# An antibody Fv against the acidic face of a DUF4262 protein

The site on this DUF4262 domain-containing protein from Alphaproteobacteria posed a problem of charge and solvation. Its loops and strands were rich in aspartate and glutamate, with a few aromatic side chains among them. A binder covering such a surface has to make up for the water it displaces from carboxylates and exposed backbone.

Target sequence: MTADEYKAALQSILSAHAPGTLERLNAIKHSLPQKARQVKVGVHPGQSEEGFFDIAVHLEGPDLYVLNKTIASHRFLFEVKCVDGQMQPDVPMFDPDEVAFSVNDVIVDTCIEWVESLWQQLGGVGLPAVIFGDEGYGTTDSKPLLP

Starting Fv: VH: EVQLVESGGGLIQPGGSLRLSCVVSGFTISNHAMSWIRQAPGKGLEWVSVIFAKGKTKYADSVKGRFTISRDSSQNTLYLQMNSLRAEDTAVYYCARDDKRNTAWGQGTLVTVSS VL: DIQMTQSPSPLSASVGDRVTITCQASQDIIRYLNWYQQKPGKAPKLLIHDAKTLQAGVPSRFSGSGSGTDFTFTISSLQPEDIATYYCQQSLSFPWTFGGGTKVEIK

In silico complex, binder last:
């Protein structure tokens, strides 16, 4: 599997999950605490180049524990889990020693593009917002999202 | 088998310079983020510096401007150049393969900064 | 920088006891927290990543829980070989920061 084929496979899986993710984002948008100052969306690949990742929202502002508890039920926009020996969603998985490209770079770059498209569809959340990938991965450190 | 072996520690006077080395085996150093983490005698752990797979570097505020992290991919070796050493730099220095979750550590090398 | 506050600082327990160590972050770190074991004269060893996920080969008596800012590390039945100092470490963002450590001793 090439990097371009992998990106296309991820885009297809993410596209299928977009309606559910938009519902979660809309719930967050309409339940933002008054003390929230900024929204951050993080793309967090797994510890190795195996293909695991999640996408999480967290709120910046005073009293971070209380603040982020308000979004706890909706904060994972996408999450790869192992359920009964199967990956859910069924994302491509790799042997880190045999893959010829950076899996985590493709994950971060693809997920940033996807979340940007969701933010455009949502019309923003009414706060400053950024998206980032874990440091060391992807081609962008962080990027503003439509407010 | 993943191994990281630090060397170059020793006794040095304040204001002196020292270069630490970490030779790695079982992986290609340039494919991973690599960190230095230190532990003063009887104290906790303090992150010092990282070099990412793509070559970007970061430093703790306590060492910024005095320490330089680097690597030589042909020798599979990580370096820490330490200049303007201070007594508070006295510690065991650990080399780590640091893909954000610290999966492998070396045995450490002791640096003592004392008159 | 994200500050990590760990307690208790020292801990004495008997073989077979349930041991609990807590860690609090100054910012929301979601689940991005590691637990390390360090035996005297040795390098730290990663036991748990992402708050709850045991590293391969780590005995099942070790567990982690929590999210957000409050995290707990548990040894369900303390063994003599578990004498060590335990550190939490946030893995959300650089600079990596560690708790002050909990030295676990046998009574």
């Amino acid at each position: 599997m090439t990097a371009d084929e992998y990106k296309a496979a991820l885009q297809s899986i993410l596209s299928a999950h977009a309606p559910g993710t938009l519902e979660r984002l809309n719930a967050i948008k309409h339940s933002l605490p008054q003390k929230a100052r900024q929204v951050k969306v993080g793309v967090h690949p797994g510890q190795s180049e195996e293909g695991f990742f999640d996408i999480a929202v967290h709120l910046e502002g005073p009293d971070l524990y209380v603040l982020n508890k308000t979004i706890a039920s909706h904060r994972f926009l996408f999450e790869v889990k192992c359920v009964d020996g199967q990956m859910q969603p069924d994302v491509p998985m790799f042997d880190p020693d045999e893959v010829a490209f950076s899996v985590n770079d493709v994950i971060v770059d693809t997920c940033i593009e996807w979340v940007e498209s969701l933010w455009q569809q949502l019309g923003g959340v009414g706060l400053p917002a950024v998206i980032f990938g874990d440091e060391g991965y992807g081609t962008t450190d962080s990027k503003p999202l439509l407010p | 088998e993943v191994q990281l072996v630090e060397s170059g520690g020793g006794l040095i006077q304040p204001g002196g310079s020292l270069r630490l080395s970490c030779v790695v085996s079982g992986f290609t150093i340039s494919n991973h983020a690599m960190s230095w983490i230190r532990q003063a005698p009887g104290k906790g752990l303090e992150w010092v510096s990282v070099i990412f797979a793509k070559g970007k570097t970061k430093y703790a505020d306590s060492v910024k401007g005095r320490f330089t992290i680097s690597r030589d991919s042909s020798q599979n070796t990580l370096y820490l150049q330490m200049n303007s050493l201070r007594a508070e730099d006295t510690a065991v220095y650990y080399c780590a393969r640091d893909d954000k979750r610290n999966t492998a550590w070396g045995q450490g090398t002791l640096v003592t900064v004392s008159s | 920088d994200i500050q990590m506050t760990q307690s208790p600082s020292p801990l004495s327990a008997s073989v077979g006891d349930r041991v609990t160590i807590t860690c609090q972050a100054s910012q929301d770190i979601i689940r991005y927290l590691n637990w390390y074991q360090q035996k005297p004269g040795k390098a730290p060893k990663l036991l748990i990543h992402d708050a709850k996920t045991l590293q391969a080969g780590v005995p099942s008596r070790f567990s982690g829980s929590g999210s957000g800012t409050d995290f707990t590390f548990t040894i369900s039945s303390l063994q003599p070989e578990d004498i060590a100092t335990y550190y939490c470490q946030q893995s959300l963002s650089f600079p990596w920061t560690f708790g002050g450590g909990t030295k676990v001793e046998i009574k």

HC and LC denote the binder's heavy and light chains, numbered sequentially along each, and residues without either prefix belong to the target. All structures and binding changes here were computed predictions, not observations. Each variant was built on the best design so far, called the working design, and compared with it.

## The starting interface and its outer loops

At the start, HC K54, HC K56 and HC K58 in CDR-H2 formed salt bridges with D105, D141 and E135, respectively. CDR-H3 lay against Q47 and D134, while CDR-L1 covered the strands around H44, D54 and H58.

The predicted binding outcome for HC R101K + LC D28G + LC R31L + LC F94G, relative to the starting design, was a large loss. Originally, HC R101 had rested on Q47, LC D28 had paired with R75, LC R31 had paired with D54 and E79, and LC F94 in CDR-L3 had grazed E135. The model could not place the variant with confidence, so its contacts were unknown and no single replacement could be blamed. The starting design stayed.

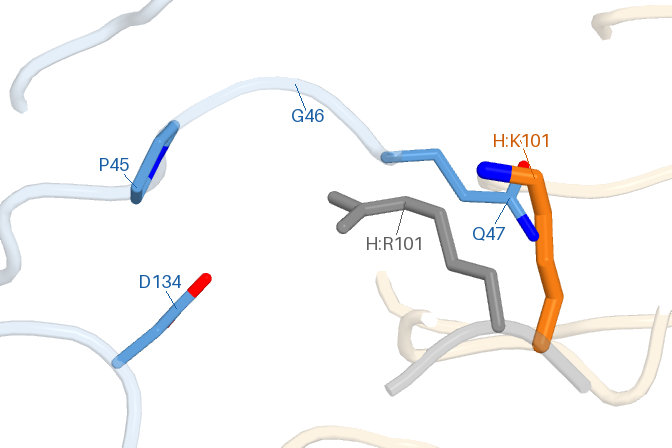
HC R101K near target P45, G46, Q47 and D134, with the variant laid onto the earlier pose (old side chain gray, new orange, target residues blue). These views use one predicted model apiece and draw its polar contacts as dashes; some don't hold up in repeat predictions, and the text doesn't count them.

Variant HC T28I + HC A53T behaved in the model as an improved binder. Neither position had held a steady target contact. Now HC I28 in CDR-H1 packed against D97 and hydrogen-bonded to it through its own backbone, while HC T53 in CDR-H2 hydrogen-bonded to E49. A threonine hydroxyl suits a carboxylate in a way that alanine's methyl cannot. The new contacts plausibly outweighed the lost packing of framework LC T69 on Y65, and both replacements entered the working design.

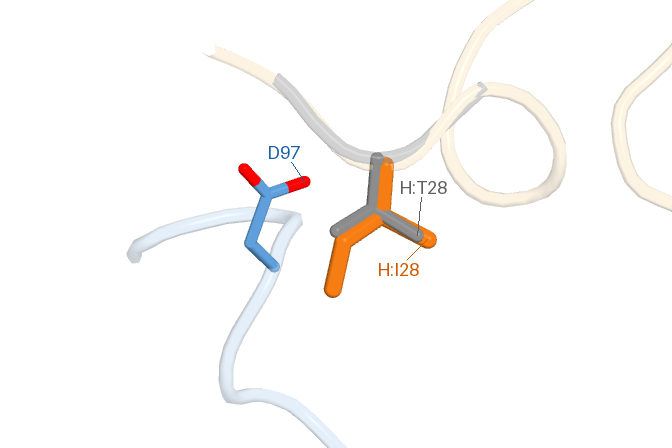
HC T28I beside target D97, with the old binder laid onto the new pose.

## CDR-L3 and the central loops

LC L92H vs the working design -> predicted worse. Both leucine and histidine at this CDR-L3 position packed against H58. Elsewhere, LC D28 lost a hydrogen bond to H58 and HC A33 gained packing on Q47. The more polar imidazole may have paid more to shed water without finding a hydrogen-bond partner, although the contacts did not settle this. Leucine was retained.

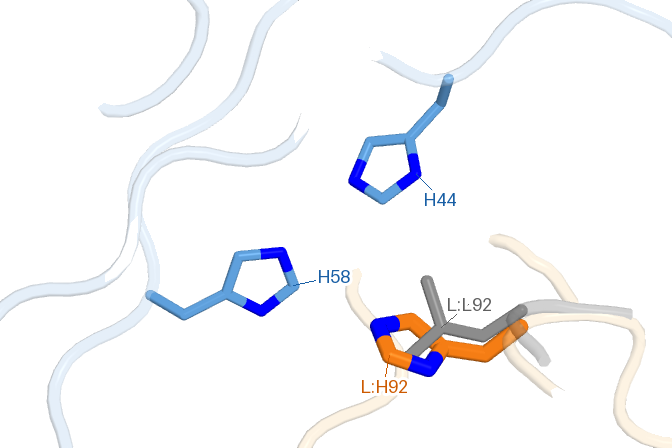
LC L92H with target H44 and H58.

For HC G26A + HC F52W + HC R101N + LC Y32N, the computed outcome against the working design was a loss. HC W52 kept the phenylalanine's packing on E135 and G136, reached Y137 and hydrogen-bonded to the E135 backbone. HC position 26 only brushed D97 in either form. However, HC N101 gave up the arginine's packing on the target's F52 and merely grazed Q47, while LC N32 lost the tyrosine's packing on H44 and hydrogen bond to D54. The shortened side chains probably cost more than the tryptophan added, and the set was dropped.

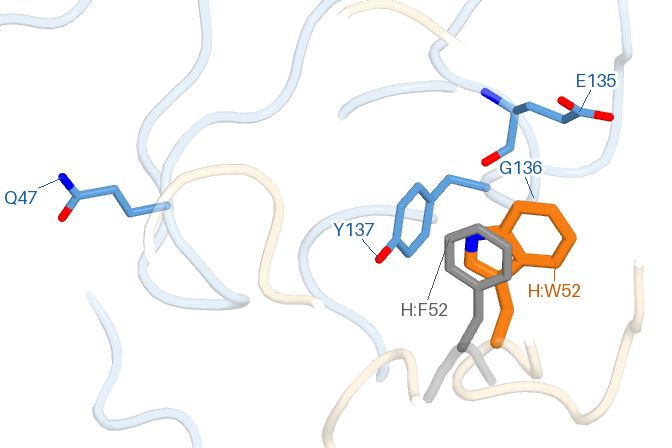
HC F52W among target Q47, E135, G136 and Y137.

Variant HC D98L was predicted to be a stronger binder than the working design. This CDR-H3 position made only marginal contact with Q47 before and after, but its neighbours gained. HC D99 hydrogen-bonded to the Q47 backbone, and HC K100 packed on H44 and bonded to Q47 through its own backbone. Leucine may have settled the loop or relieved repulsion from an acidic surface. The hydrogen bond from LC D28 to H58 disappeared here too, so its loss was a weak explanation for the LC L92H result. HC L98 was carried forward.

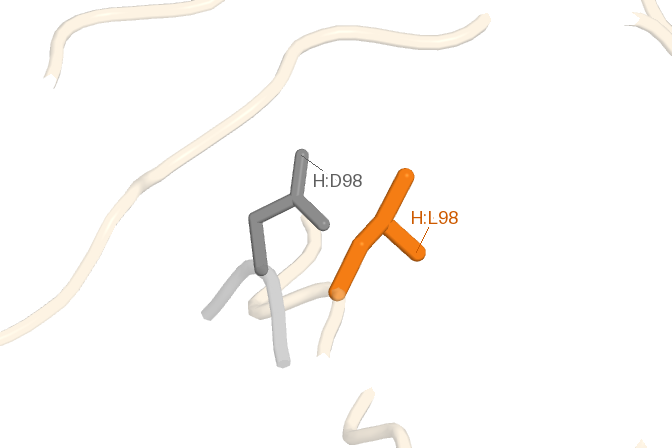
HC D98L, with no target residue close enough to be drawn.

HC T53P + HC R97N + HC R101G + LC F94A vs the working design -> predicted far worse. Proline packed on E49 but could not supply the threonine's hydrogen bond. HC G101 lost the arginine's packing on target F52 and its hydrogen bond to the V80 backbone. HC R97 and LC F94 had touched the target only lightly, and their successors did so even less. HC K54 also lost its bond to the G138 backbone, and HC K56 a salt bridge it had by then formed with E135. New contacts, including HC H32 to D97, apparently did not compensate, and nothing was kept.

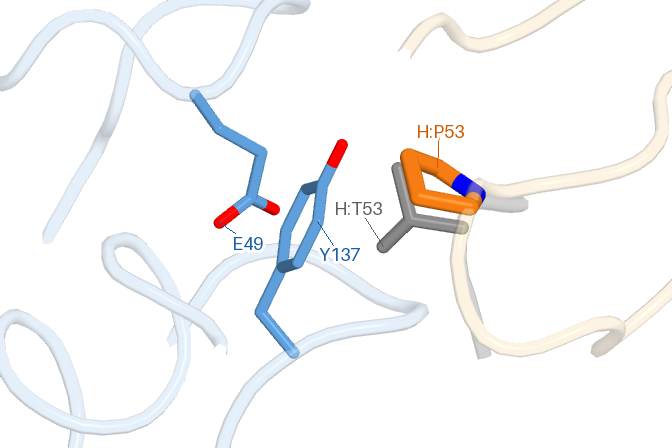
HC T53P beside target E49 and Y137.

## Aromatic and charged positions around the site

The predicted outcome for HC H32Y + HC K58R + HC T103S + LC F94Y, compared with the working design, was a gain. HC Y32 in CDR-H1 kept the histidine's packing on S48 and P96 but not its hydrogen bond to S48. HC R58 preserved the salt bridge with E135, HC position 103 still had no steady contact, and LC Y94 remained at the fringe of Q47 and E135. HC D99 gained packing on G46, while LC D70 lost it on Y65. These small shifts did not clearly explain the gain. All four replacements joined the working design, with none individually credited.

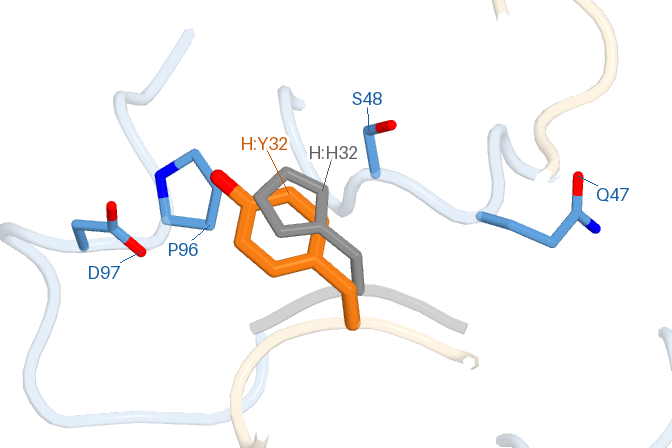
HC H32Y near target Q47, S48, P96 and D97.

Variant LC R31M behaved in the model as a binder about equivalent to the working design. Methionine kept the packing on F76 but lost the arginine's contacts with D54 and E79, salt bridges included. Those ion pairs may have returned little more than their desolvation cost, leaving the nonpolar contact as the useful part. Arginine stayed.

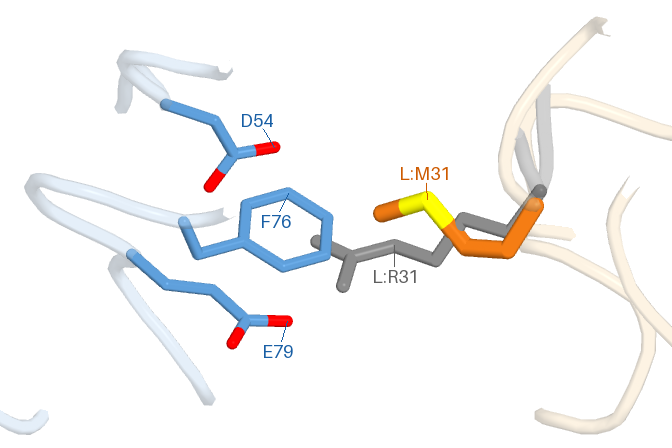
LC R31M with target D54, F76 and E79.

HC K56N vs the working design -> predicted about the same. The lysine had packed on E135 and paired with its charge, whereas asparagine only skimmed G136. HC Y32 picked up packing on D97. Since HC R58 also paired with E135, the lysine's salt bridge may have been redundant. The working design was left unchanged.

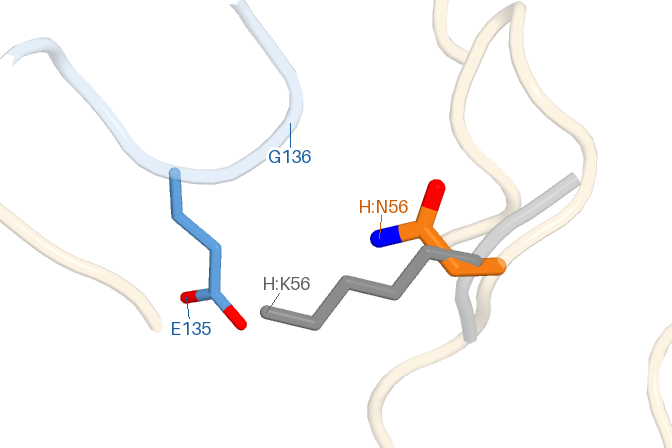
HC K56N next to target E135 and G136.

## Around the target segment from H44 to E50

With the working design as reference, the computed outcome for HC F52Y + HC R97Y + HC K100G + LC Y32F was a large loss. The new tyrosines made much the same contacts as their predecessors. HC G100, though, lost the lysine's packing on H44 and Q47, backbone hydrogen bond to Q47 and salt bridge with D134. LC F32, lacking a hydroxyl, no longer bonded to D54 and scarcely met H44. HC D99 let go of G46 and the Q47 backbone and sat near the like charge of E50. CDR-H3 appeared to have slipped, and the variant was set aside.

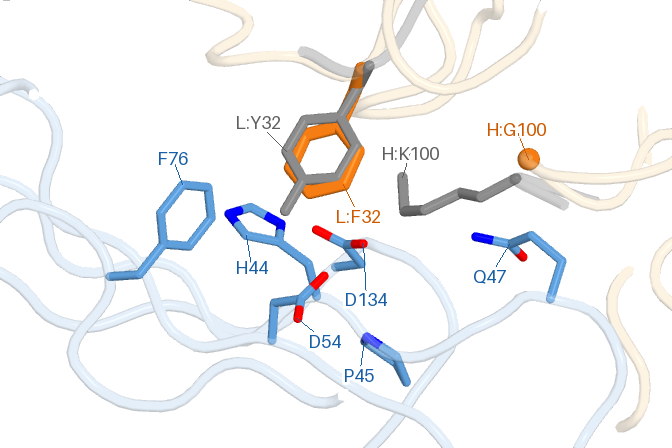
HC K100G and LC Y32F among target H44, P45, Q47, D54, F76 and D134.

Variant HC Y32H + HC F52Y + HC D99F + LC Y32K was modelled as a severely compromised binder. HC H32 hydrogen-bonded to S48 and D97, and LC K32 exchanged the tyrosine's contacts for a salt bridge with D54. HC Y52 retained little packing on E135 and G136. HC F99 lay against S48 but could not reproduce the aspartate's hydrogen bonds to the Q47 and S48 backbone, and HC K100 lost its hold on H44 and its bond to Q47. The new polar contacts seemed a poor trade for that network, and none of the replacements was adopted.

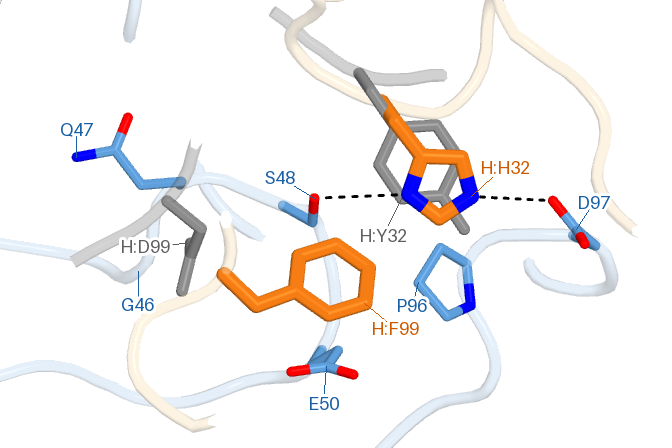
HC Y32H and HC D99F with target G46, Q47, S48, E50, P96 and D97.

HC T53I + HC D99Q + LC L92H + LC Y94Q vs the working design -> predicted far worse. Isoleucine offered E49 packing in place of a hydrogen bond. HC Q99 bonded to S48 but lost the aspartate's backbone partners, and HC K100 again gave up its H44 packing and Q47 bond. LC H92 still packed on H58, and LC Q94 stayed peripheral. Because LC L92H had been unfavorable alone, it probably contributed alongside the disturbed CDR-H3. The variant was not kept.

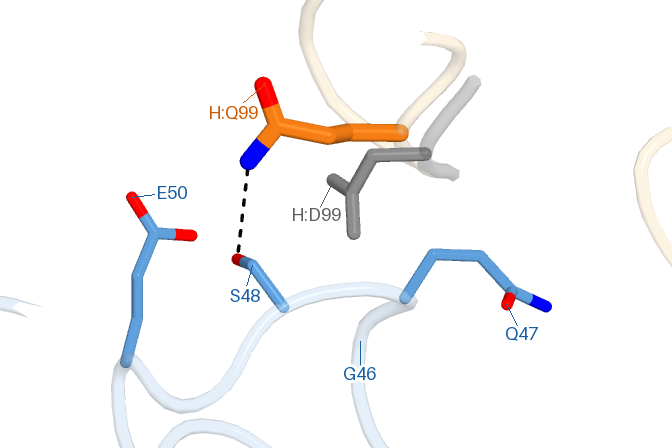
HC D99Q beside target G46, Q47, S48 and E50.

The predicted outcome for HC T53L + HC R101I was a large loss relative to the working design. HC L53 packed on E49 and Y137, and HC I101 still packed on target F52, but the hydrogen bonds to E49 and the V80 backbone were gone. HC K100 loosened from H44 and Q47, and HC D99 approached E50. Nonpolar bulk seemed unable to stand in for hydrogen-bond donors, though the two effects could not be separated. Both earlier residues stayed.

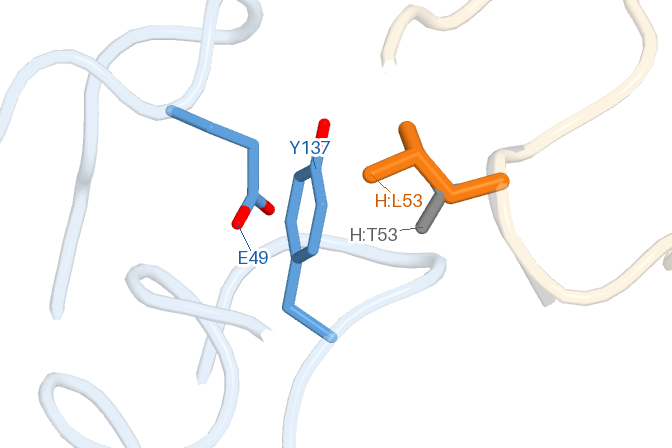
HC T53L with target E49 and Y137.

Variant HC R101M + LC Y32R behaved in the model as a much weaker binder than the working design. LC R32 kept the packing on H44, bonded to its backbone and formed salt bridges with D54 and D134. HC M101, however, only brushed E50 and target F52 and lost the V80 bond, while HC D99 lost G46 and its bonds to the Q47 and S48 backbone. Added charge pairing apparently could not offset a loosened CDR-H3, and the variant was dropped.

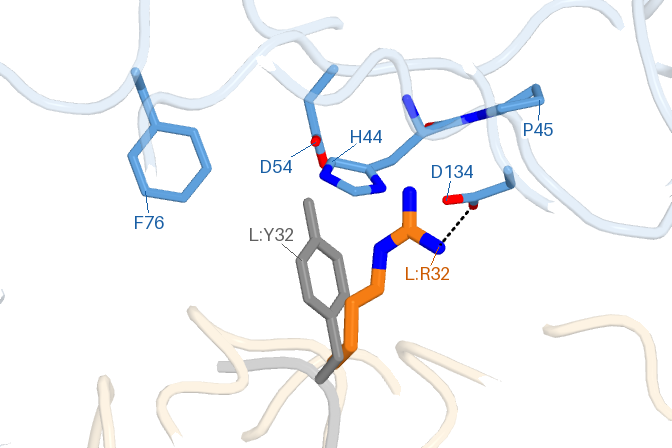
LC Y32R among target H44, P45, D54, F76 and D134.

## The final interface

The best design overall carried HC T28I + HC H32Y + HC A53T + HC K58R + HC D98L + HC T103S + LC F94Y. It was predicted to bind far better than the start, with a confidently modelled interface.

Final Fv: VH: EVQLVESGGGLIQPGGSLRLSCVVSGFIISNYAMSWIRQAPGKGLEWVSVIFTKGKTRYADSVKGRFTISRDSSQNTLYLQMNSLRAEDTAVYYCARLDKRNSAWGQGTLVTVSS VL: DIQMTQSPSPLSASVGDRVTITCQASQDIIRYLNWYQQKPGKAPKLLIHDAKTLQAGVPSRFSGSGSGTDFTFTISSLQPEDIATYYCQQSLSYPWTFGGGTKVEIK

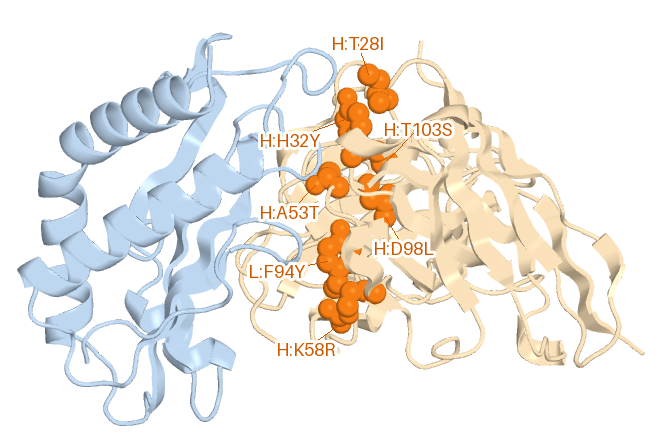
The whole final complex, with the target pale blue, the binder pale orange and side chains that differ from the start as orange spheres.

The predictions favored a CDR-H3 fitted closely to the target's G46 to S48 loop. That meant a short hydrogen-bond acceptor at HC D99, a long cation at HC K100 reaching H44 and D134, and HC R101 spanning target F52 and the V80 backbone. Just before them, HC position 98 did better as leucine than as aspartate. They also favored a small hydroxyl at HC T53 for E49 and an aromatic ring with a hydroxyl at LC Y32 for H44 and D54. Every variant that replaced HC D99, HC K100, HC R101, HC T53 or LC Y32 was predicted to bind worse, although none of these positions was changed alone.

Around that core, the favored design packed HC I28 and HC Y32 against D97 and P96, HC F52 against E135 and G136, and LC I30 and LC L92 against H58. HC K54 and HC R58 supplied positive charge for D105 and E135, while the salt bridges of LC R31 and HC K56 were each predicted to be dispensable. The computed results argued against histidine at LC position 92, against swapping the core's hydrogen-bonding side chains for nonpolar ones or glycine, and against counting on extra salt bridges to rescue a loosened CDR-H3.